Designing a minibinder for a NIPSNAP domain

How can a small protein cover aromatic and aliphatic side chains while also satisfying the charged and polar groups among them? Burying a hydrophobic surface is generally favorable, but a polar group taken out of water needs a new partner. This is the problem posed by a site on a NIPSNAP domain-containing protein from Sphingomonadales.

Target sequence: MNCKHLLLSVAAAVSAAAMSAPASAQIELYKDYEPSPQVVEMTTVQVDDGQFETYLQGLKSTWIASNEVAKKLGIIKDYHIYWNTAPTVGTFDLVLEIVYPSVEDWAGSKANYMKFLDAYGKANIDKGDETVRSLYNKIREIKATYVMREVIVH

Starting binder, 69 residues: MKLLTKEEFKNKYDLEKLEKLYERFKIDFPEEADKKFKDLEDFIEAMRYRAFFFSFDGDADYFFENMIQ

Backbone model:
């Protein structure tokens, strides 16, 4: 009295068929994963041979100085320079990274523009722009710019 | 680092590419897009201020000219 052993075999096959519909149970945005609220902007830079320290010195008074002001104002969360010490052929030497707290902070605003202009100053903007034209454009190539979000998986 | 006027920004950067960028942003991050931008004009205004904030060796021209495939 166990025709149900045969039905269990069929039920096992049905269970296998049921497990073959995982596509509707796949990872879903805002349920199983989401982007971090932060926005990461990365610029990849290739620096001409022998110009690495010259470029980095220039960045100290331009890119770094302006980002310190932006960080103190809360416009950015942080900034980093990464050195690509094991590069593949023909890629890049540095990554200039800026971390924004949110899409709203990344997207720009009049309020943040006015705060930054007041704190950093037009004279420093003009000096930095001249440094880009007179130095950076002669010693480096910007390879790409990326706007990235950390993916949080639950 | 210069804040462009609305006309300067629209003349310098292709509006069709900016619209595609906005549509891509709405596809990738629909919840934030709905909360942050009322429409395309609002998005373009934010991007105009964003272009100012490409601090020195962040290249606004590279970003806005090459991001749209």
């Amino acid at each position: 009295m166990n025709c149900k052993h045969l039905l269990l075999s069929v039920a096992a096959a049905v269970s296998a068929a049921a497990m073959s519909a995982p596509a509707s149970a796949q990872i879903e945005l805002y349920k199983d994963y989401e982007p971090s609220p932060q926005v990461v902007e990365m610029t990849t830079v290739q620096v001409d041979d022998g110009q690495f320290e010259t470029y980095l010195q220039g960045l100290k008074s331009t890119w770094i100085a302006s980002n310190e002001v932006a960080k103190k104002l809360g416009i950015i969360k942080d900034y980093h320079i990464y050195w690509n010490t094991a590069p593949t052929v023909g890629t890049f030497d540095l990554v200039l990274e800026i971390v924004y707290p949110s899409v709203e902070d990344w997207a720009g605003s009049k309020a943040n523009y006015m705060k930054f202009l007041d704190a950093y100053g037009k004279a420093n903007i003009d000096k930095g722009d001249e440094t880009v034209r007179s130095l950076y454009n002669k010693i480096r190539e910007i390879k790409a710019t990326y706007v990235m979000r950390e993916v949080i998986v639950h | 680092m210069k804040l462009l006027t609305k006309e300067e920004f629209k003349n310098k950067y292709d509006l069709e590419k900016l619209e595609k960028l906005y549509e891509r942003f709405k596809i990738d991050f629909p919840e934030e897009a709905d909360k942050k931008f009322k429409d395309l004009e609002d998005f373009i205004e934010a991007m105009r201020y964003r272009a100012f904030f490409f601090s020195f060796d962040g290249d606004a021209d590279y970003f806005f000219e090459n991001m749209i495939q």

None of these binders has been made or assayed; all structures and binding effects are predictions. Each mutant is compared with the parent sequence, the best design so far, and its mutations are dropped unless stated otherwise. Mutated residues belong to the binder, and the partners they touch belong to the target.

Problem. Loop residue Lys36 rests against Glu104. Arg50, in helix 3, forms a salt bridge with Glu41 and hydrogen bonds to Tyr100 and the Trp106 backbone. What happens with leucine in place of Lys36 and lysine in place of Arg50?

Solution. Predicted binding is improved, and both mutations are kept. Leu36 reaches Val103 as well as Glu104, while Lys50 preserves arginine's polar contacts and adds Ala107. The pair probably gains nonpolar contact without sacrificing charge pairing.

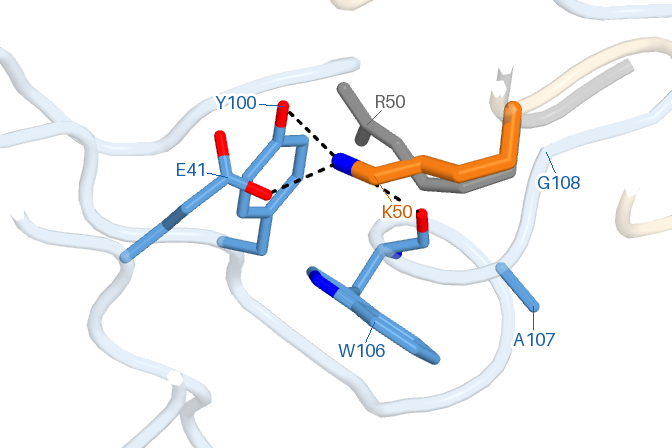
Lysine (orange) in place of Arg50 (gray), with target Glu41, Tyr100 and Trp106 (blue). Each close-up shows one of several predicted models, with close polar atoms joined by dashes; the discussion ignores those that don't recur across predictions.

Problem. Leu36 touches Val103 and Glu104. In helix 3, Tyr49 lies along Gly108 to Lys110 and Tyr113, and Phe56 has neighbors including Thr62, Tyr120 and Ile125. What follows from isoleucine in place of Leu36, glutamate in place of Tyr49 and methionine in place of Phe56?

Solution. Predicted binding is greatly reduced. The binder cannot be placed reliably on the target, so contacts offer no explanation.

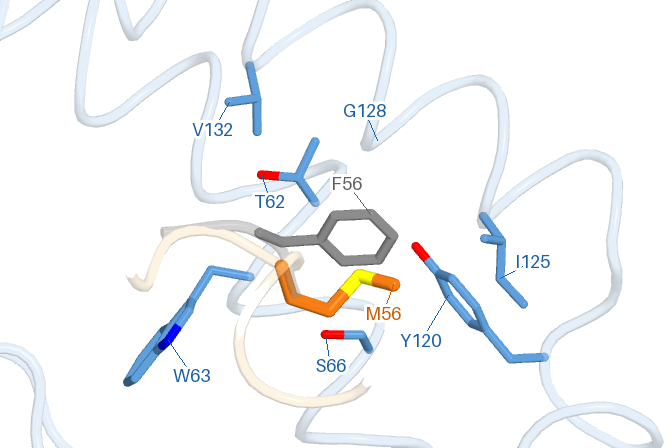
Methionine in place of Phe56, with target Thr62, Tyr120 and Ile125.

Problem. Ala46, in helix 3, touches Ala107, and Tyr62, in helix 4, meets Lys143 and Ala144. How does a mutant fare with serine in place of Ala46, isoleucine in place of Phe56 and phenylalanine in place of Tyr62?

Solution. Predicted binding is essentially unchanged, and the parent sequence stays. Ser46 hydrogen bonds to the Gly108 backbone, Ile56 trades the ring's partners for Phe116, and Phe62 adds Ile142. Gains and losses may cancel.

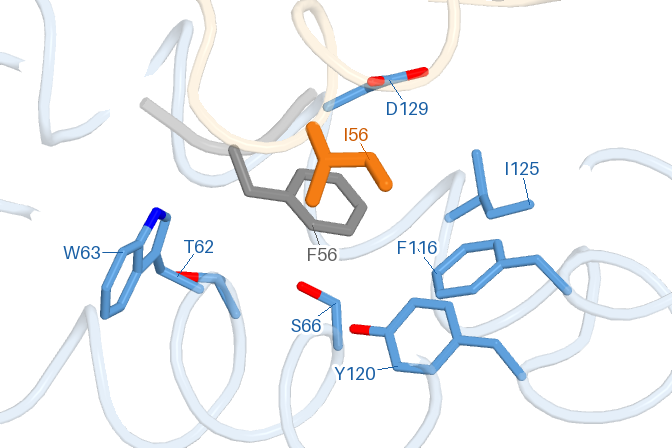
Isoleucine in place of Phe56, with target Phe116, Tyr120 and Ile125.

Problem. Phe54, in helix 3, leans on Glu41, and Asp59, in helix 4, on Ile142. What comes of leucine in place of Phe54 and glutamine in place of Asp59?

Solution. The pair improves predicted binding and joins the parent sequence. Leu54 only grazes Glu41, while Gln59 hydrogen bonds to Thr43. A longer, neutral amide may suit this strand surface better than a carboxylate, though either mutation could contribute.

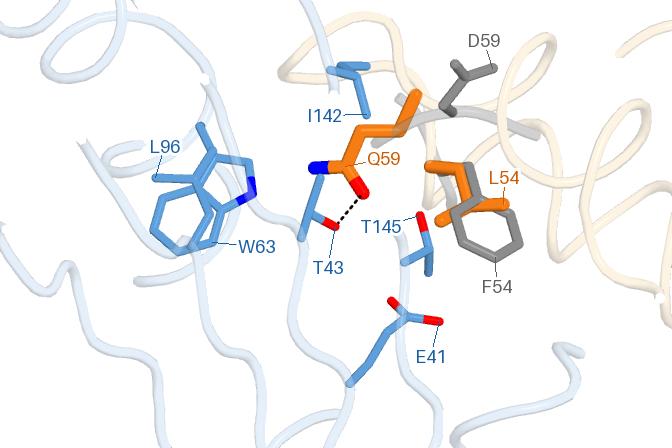
Glutamine in place of Asp59 and leucine in place of Phe54, with target Glu41, Thr43 and Ile142.

Problem. Lys50 pairs with Glu41, and Phe63, in helix 4, sits against Trp106 and Thr145. What is the effect of tyrosine in place of each?

Solution. Predicted binding is sharply reduced. Tyr50 hydrogen bonds to Glu41 and Trp106 but cannot form a salt bridge, and Tyr63 keeps only Thr145. The lost charge pair and aromatic contact are both plausible causes.

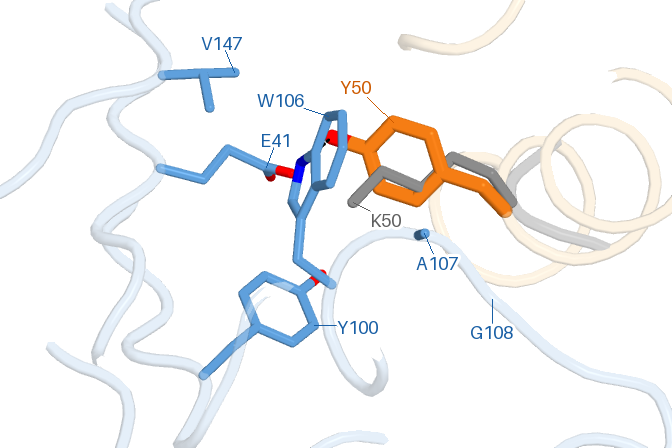
Tyrosine in place of Lys50, with target Glu41, Tyr100 and Trp106.

Problem. The backbone of terminal Met1 hydrogen bonds to Asp129, while Lys50 links Glu41, Tyr100 and Trp106. What about arginine in place of Met1 and asparagine in place of Lys50?

Solution. There is a large reduction in predicted binding. Arg1 retains the backbone bond. Asn50 bonds to the Trp106 and Ala107 backbones but loses Glu41 and Tyr100, suggesting that a short, neutral side chain cannot do lysine's job.

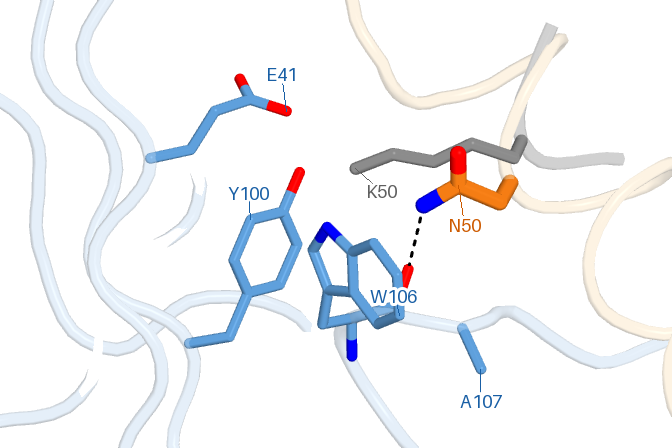
Asparagine in place of Lys50, with target Glu41, Tyr100, Trp106 and Ala107.

Problem. Phe56 now contacts Ser66, Phe116, Tyr120 and Ile125, with a backbone hydrogen bond to Thr62, and Phe63 meets Trp106 and Thr145. What results from isoleucine in place of Phe56 and alanine in place of Phe63?

Solution. Predicted binding is reduced. Ile56 retains just Ser66, and Ala63 just Thr145. Since an earlier mutant tolerates Ile56, the missing ring against target Trp106 is the likelier cause.

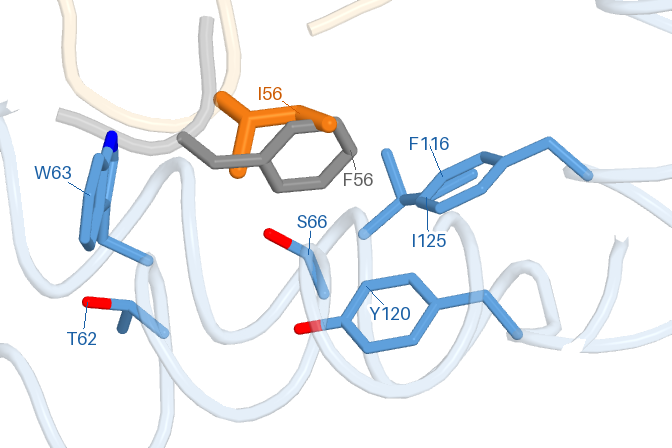
Isoleucine in place of Phe56, with target Ser66, Phe116 and Tyr120.

Problem. In a binder loop, Glu31 touches Tyr30, while Glu32 meets Val103 and pairs with Arg149. Phe52, in helix 3, covers Tyr113, Phe116 and Ile125. What happens with isoleucine in place of Glu31, aspartate in place of Glu32 and glycine in place of Phe52?

Solution. Together they reduce predicted binding. Ile31 and Gly52 hardly reach the target, and the shorter Asp32 loses the salt bridge. Any of these losses could matter, and glycine may also loosen the helix.

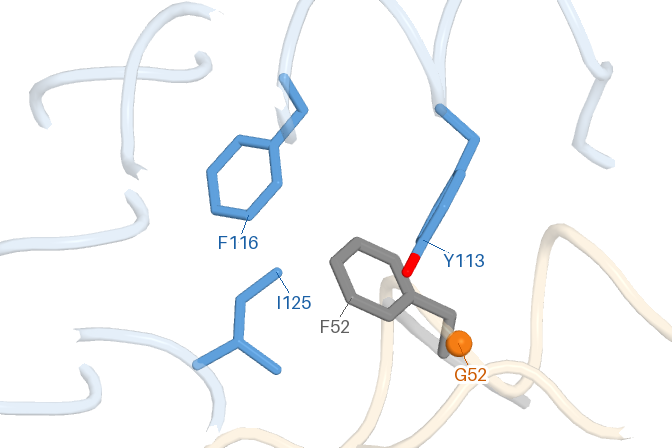
Glycine in place of Phe52, with target Tyr113, Phe116 and Ile125.

Problem. Glu32 pairs with Arg149, and Gln59 hydrogen bonds to Thr43. How does the binder respond to arginine in place of Glu32 and leucine in place of Gln59?

Solution. Its predicted binding is much reduced. Arg32 pairs with Glu104 instead, and Leu59 touches Thr43 and Ile142 without a hydrogen bond. The new contacts apparently cannot replace the original polar ones.

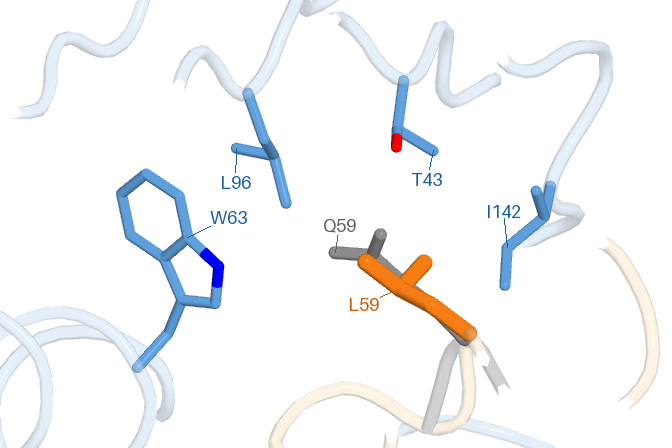
Leucine in place of Gln59, with target Thr43 and Ile142.

Problem. Loop residue Gly58 skims Val132, Arg140 and Ile142, next to Gln59 and its bond to Thr43. What follows from alanine in place of Gly58 and aspartate in place of Gln59?

Solution. Predicted binding is reduced. Both new residues make only marginal contact, and the Thr43 bond disappears. This fits a useful role for glutamine, although the loop may also need glycine's flexibility.

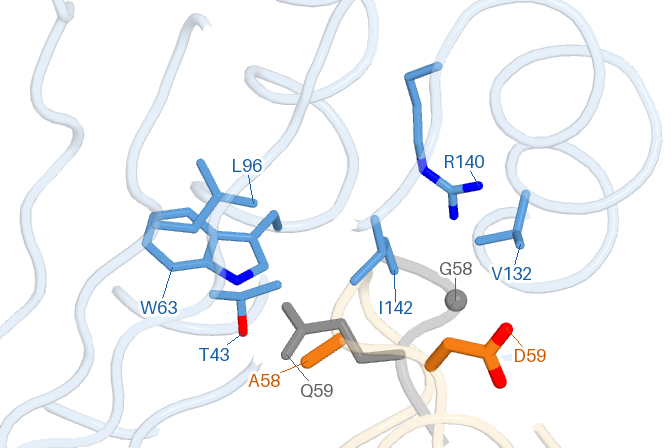
Aspartate in place of Gln59 and alanine in place of Gly58, with target Thr43, Arg140 and Ile142.

Problem. Glu31 rests on Tyr30, and Phe63 on Trp106 and Thr145. What is expected of methionine in place of Glu31 and leucine in place of Phe63?

Solution. This mutant has strongly reduced predicted binding. Met31 still meets Tyr30, but Leu63 merely brushes its neighbors. As with tyrosine and alanine here, firm contact with target Trp106 is lost, suggesting a specific fit for phenylalanine.

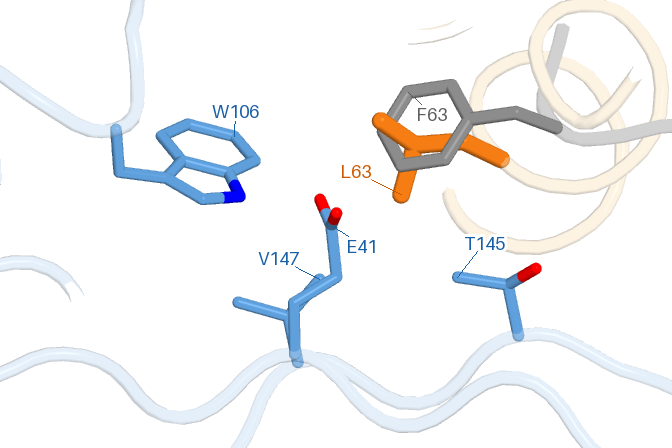
Leucine in place of Phe63, with target Trp106, Thr145 and Val147.

Problem. Loop residue Phe29 contacts Val103 and Arg149, and Tyr49 spans Gly108 to Lys110 and Tyr113. What comes of tyrosine in place of Phe29 and glutamine in place of Tyr49?

Solution. Predicted binding is greatly reduced. Tyr29 keeps both partners, whereas Gln49 holds the target loop but loses Tyr113. Lost aromatic packing may be responsible, though the added hydroxyl of Tyr29 could also carry a cost.

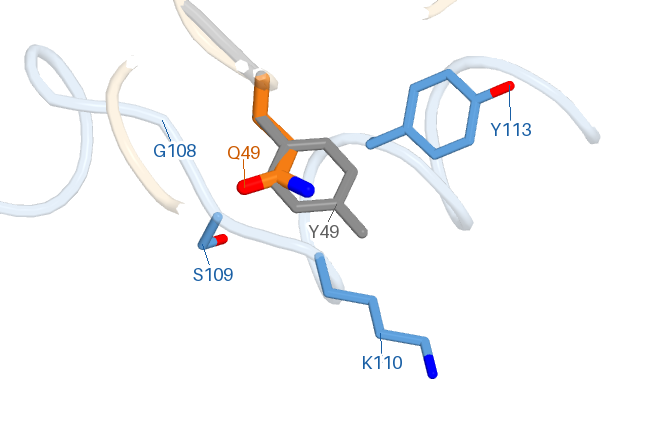
Glutamine in place of Tyr49, with target Gly108, Ser109, Lys110 and Tyr113.

Problem. Phe52 and Phe56 share Phe116 and Ile125 as partners, and Tyr62 hydrogen bonds to the Lys143 and Ala144 backbones. What happens with glutamine in place of Phe52, isoleucine in place of Phe56 and phenylalanine in place of Tyr62?

Solution. Predicted binding is improved, and all three are carried forward. Gln52 touches Tyr113, Ile56 meets Thr62, Ser66 and Phe116, and Phe62 lies along Ile142 to Ala144 without the hydrogen bonds. These contacts do not readily explain the gain. Ile56 and Phe62 also appear in the earlier neutral mutant, but its background differs, so Gln52 cannot take sole credit.

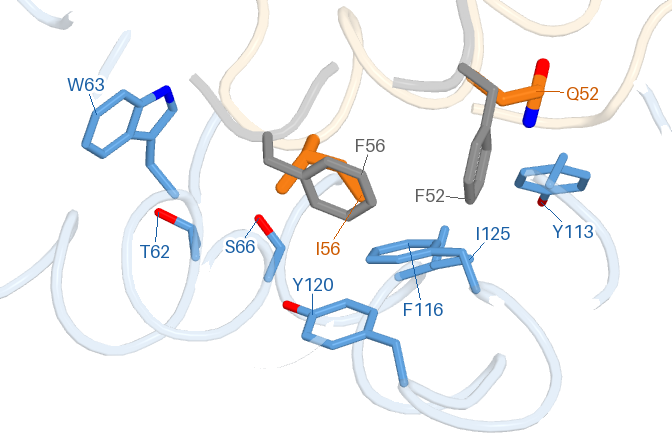
Isoleucine in place of Phe56 and glutamine in place of Phe52, with target Thr62, Ser66, Tyr113 and Phe116.

Problem. Neither Leu3, near the binder's amino terminus, nor Asn66, in helix 4, now touches the target consistently. What about phenylalanine in place of Leu3 and glutamine in place of Asn66?

Solution. With predicted binding about unchanged, neither is kept. Phe3 finds no lasting partner and Gln66 only grazes Ala144 and Thr145, so both positions are probably peripheral.

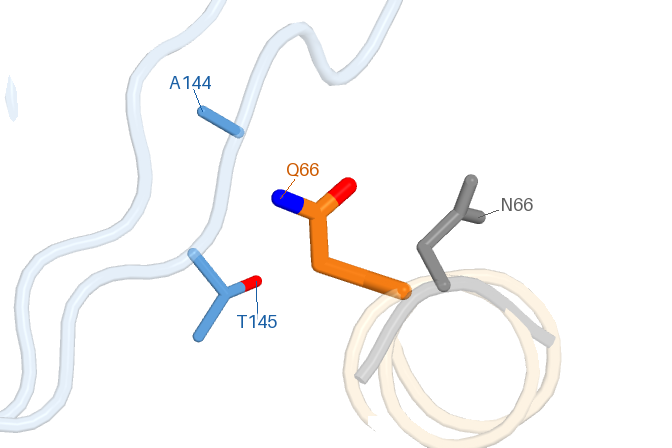
Glutamine in place of Asn66, with target Ala144 and Thr145.

Problem. Lys50 pairs with Glu41, and Phe53, a helical turn away, nestles against Asn112, Tyr113 and Phe116. What results from glutamate in place of Lys50 and serine in place of Phe53?

Solution. Predicted binding is severely reduced, and no dependable bound arrangement emerges. Repulsion from target Glu41 and removal of an aromatic anchor are reasonable guesses.

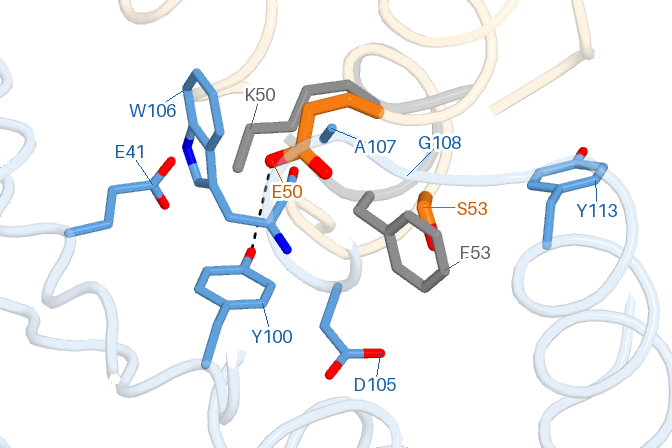
Glutamate in place of Lys50 and serine in place of Phe53, with target Glu41, Trp106 and Tyr113.

Problem. Phe25, in helix 2, touches Val103 and Trp106, Gln52 meets Tyr113, and Phe62 covers Ile142 to Ala144. How does a mutant fare with leucine in place of Phe25, alanine in place of Gln52 and histidine in place of Phe62?

Solution. Predicted binding is reduced by a wide margin. Leu25 loses Val103, Ala52 retains Tyr113, and His62 touches Ile142 and Ala144 while bonding to the Lys143 backbone. Less hydrophobic coverage may explain this, but the mutations' effects cannot be separated.

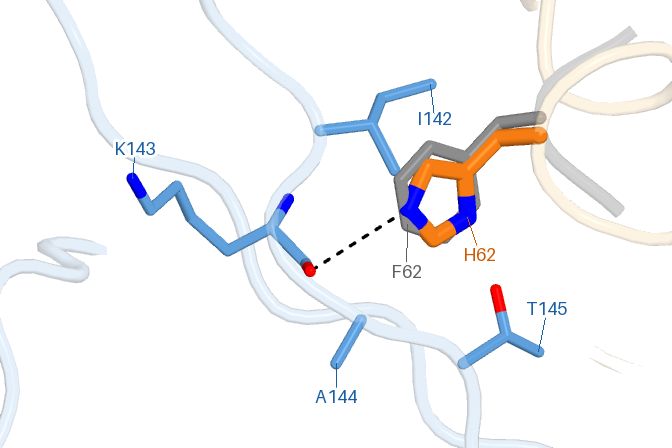
Histidine in place of Phe62, with target Ile142, Lys143 and Ala144.

The best design carries Leu36, Lys50, Gln52, Leu54, Ile56, Gln59 and Phe62. Its predicted binding is greatly improved over the start, and its interface is modelled with confidence.

Final binder: MKLLTKEEFKNKYDLEKLEKLYERFKIDFPEEADKLFKDLEDFIEAMRYKAQFLSIDGQADFFFENMIQ

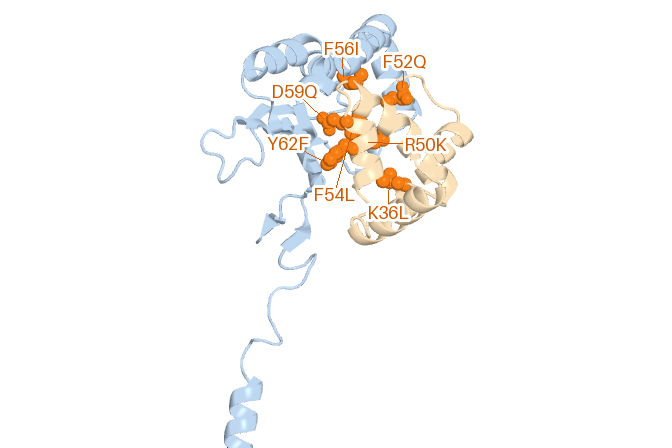
The final complex, with the target pale blue, the binder pale orange and side chains that differ from the start as orange spheres.

Because every mutant combines mutations, the preferences of single positions are inferred. The predictions favor a long, positive side chain at binder position 50 facing target Glu41, glutamate at 32 facing Arg149, and glutamine at 59 bonding to Thr43. Around these polar links they favor aromatic rings: binder Phe25 and Phe63 against target Trp106, binder Tyr49 and Phe53 against target Tyr113, and binder Phe62 along the target strand at Ile142. Leucine suits binder position 36, and positions 52, 54 and 56 need no ring, accepting glutamine, leucine and isoleucine respectively. The predictions disfavor neutralizing or reversing the charge at 50, shortening or reversing the acid at 32, giving up the amide at 59, replacing Phe63, and stripping away the other anchoring rings.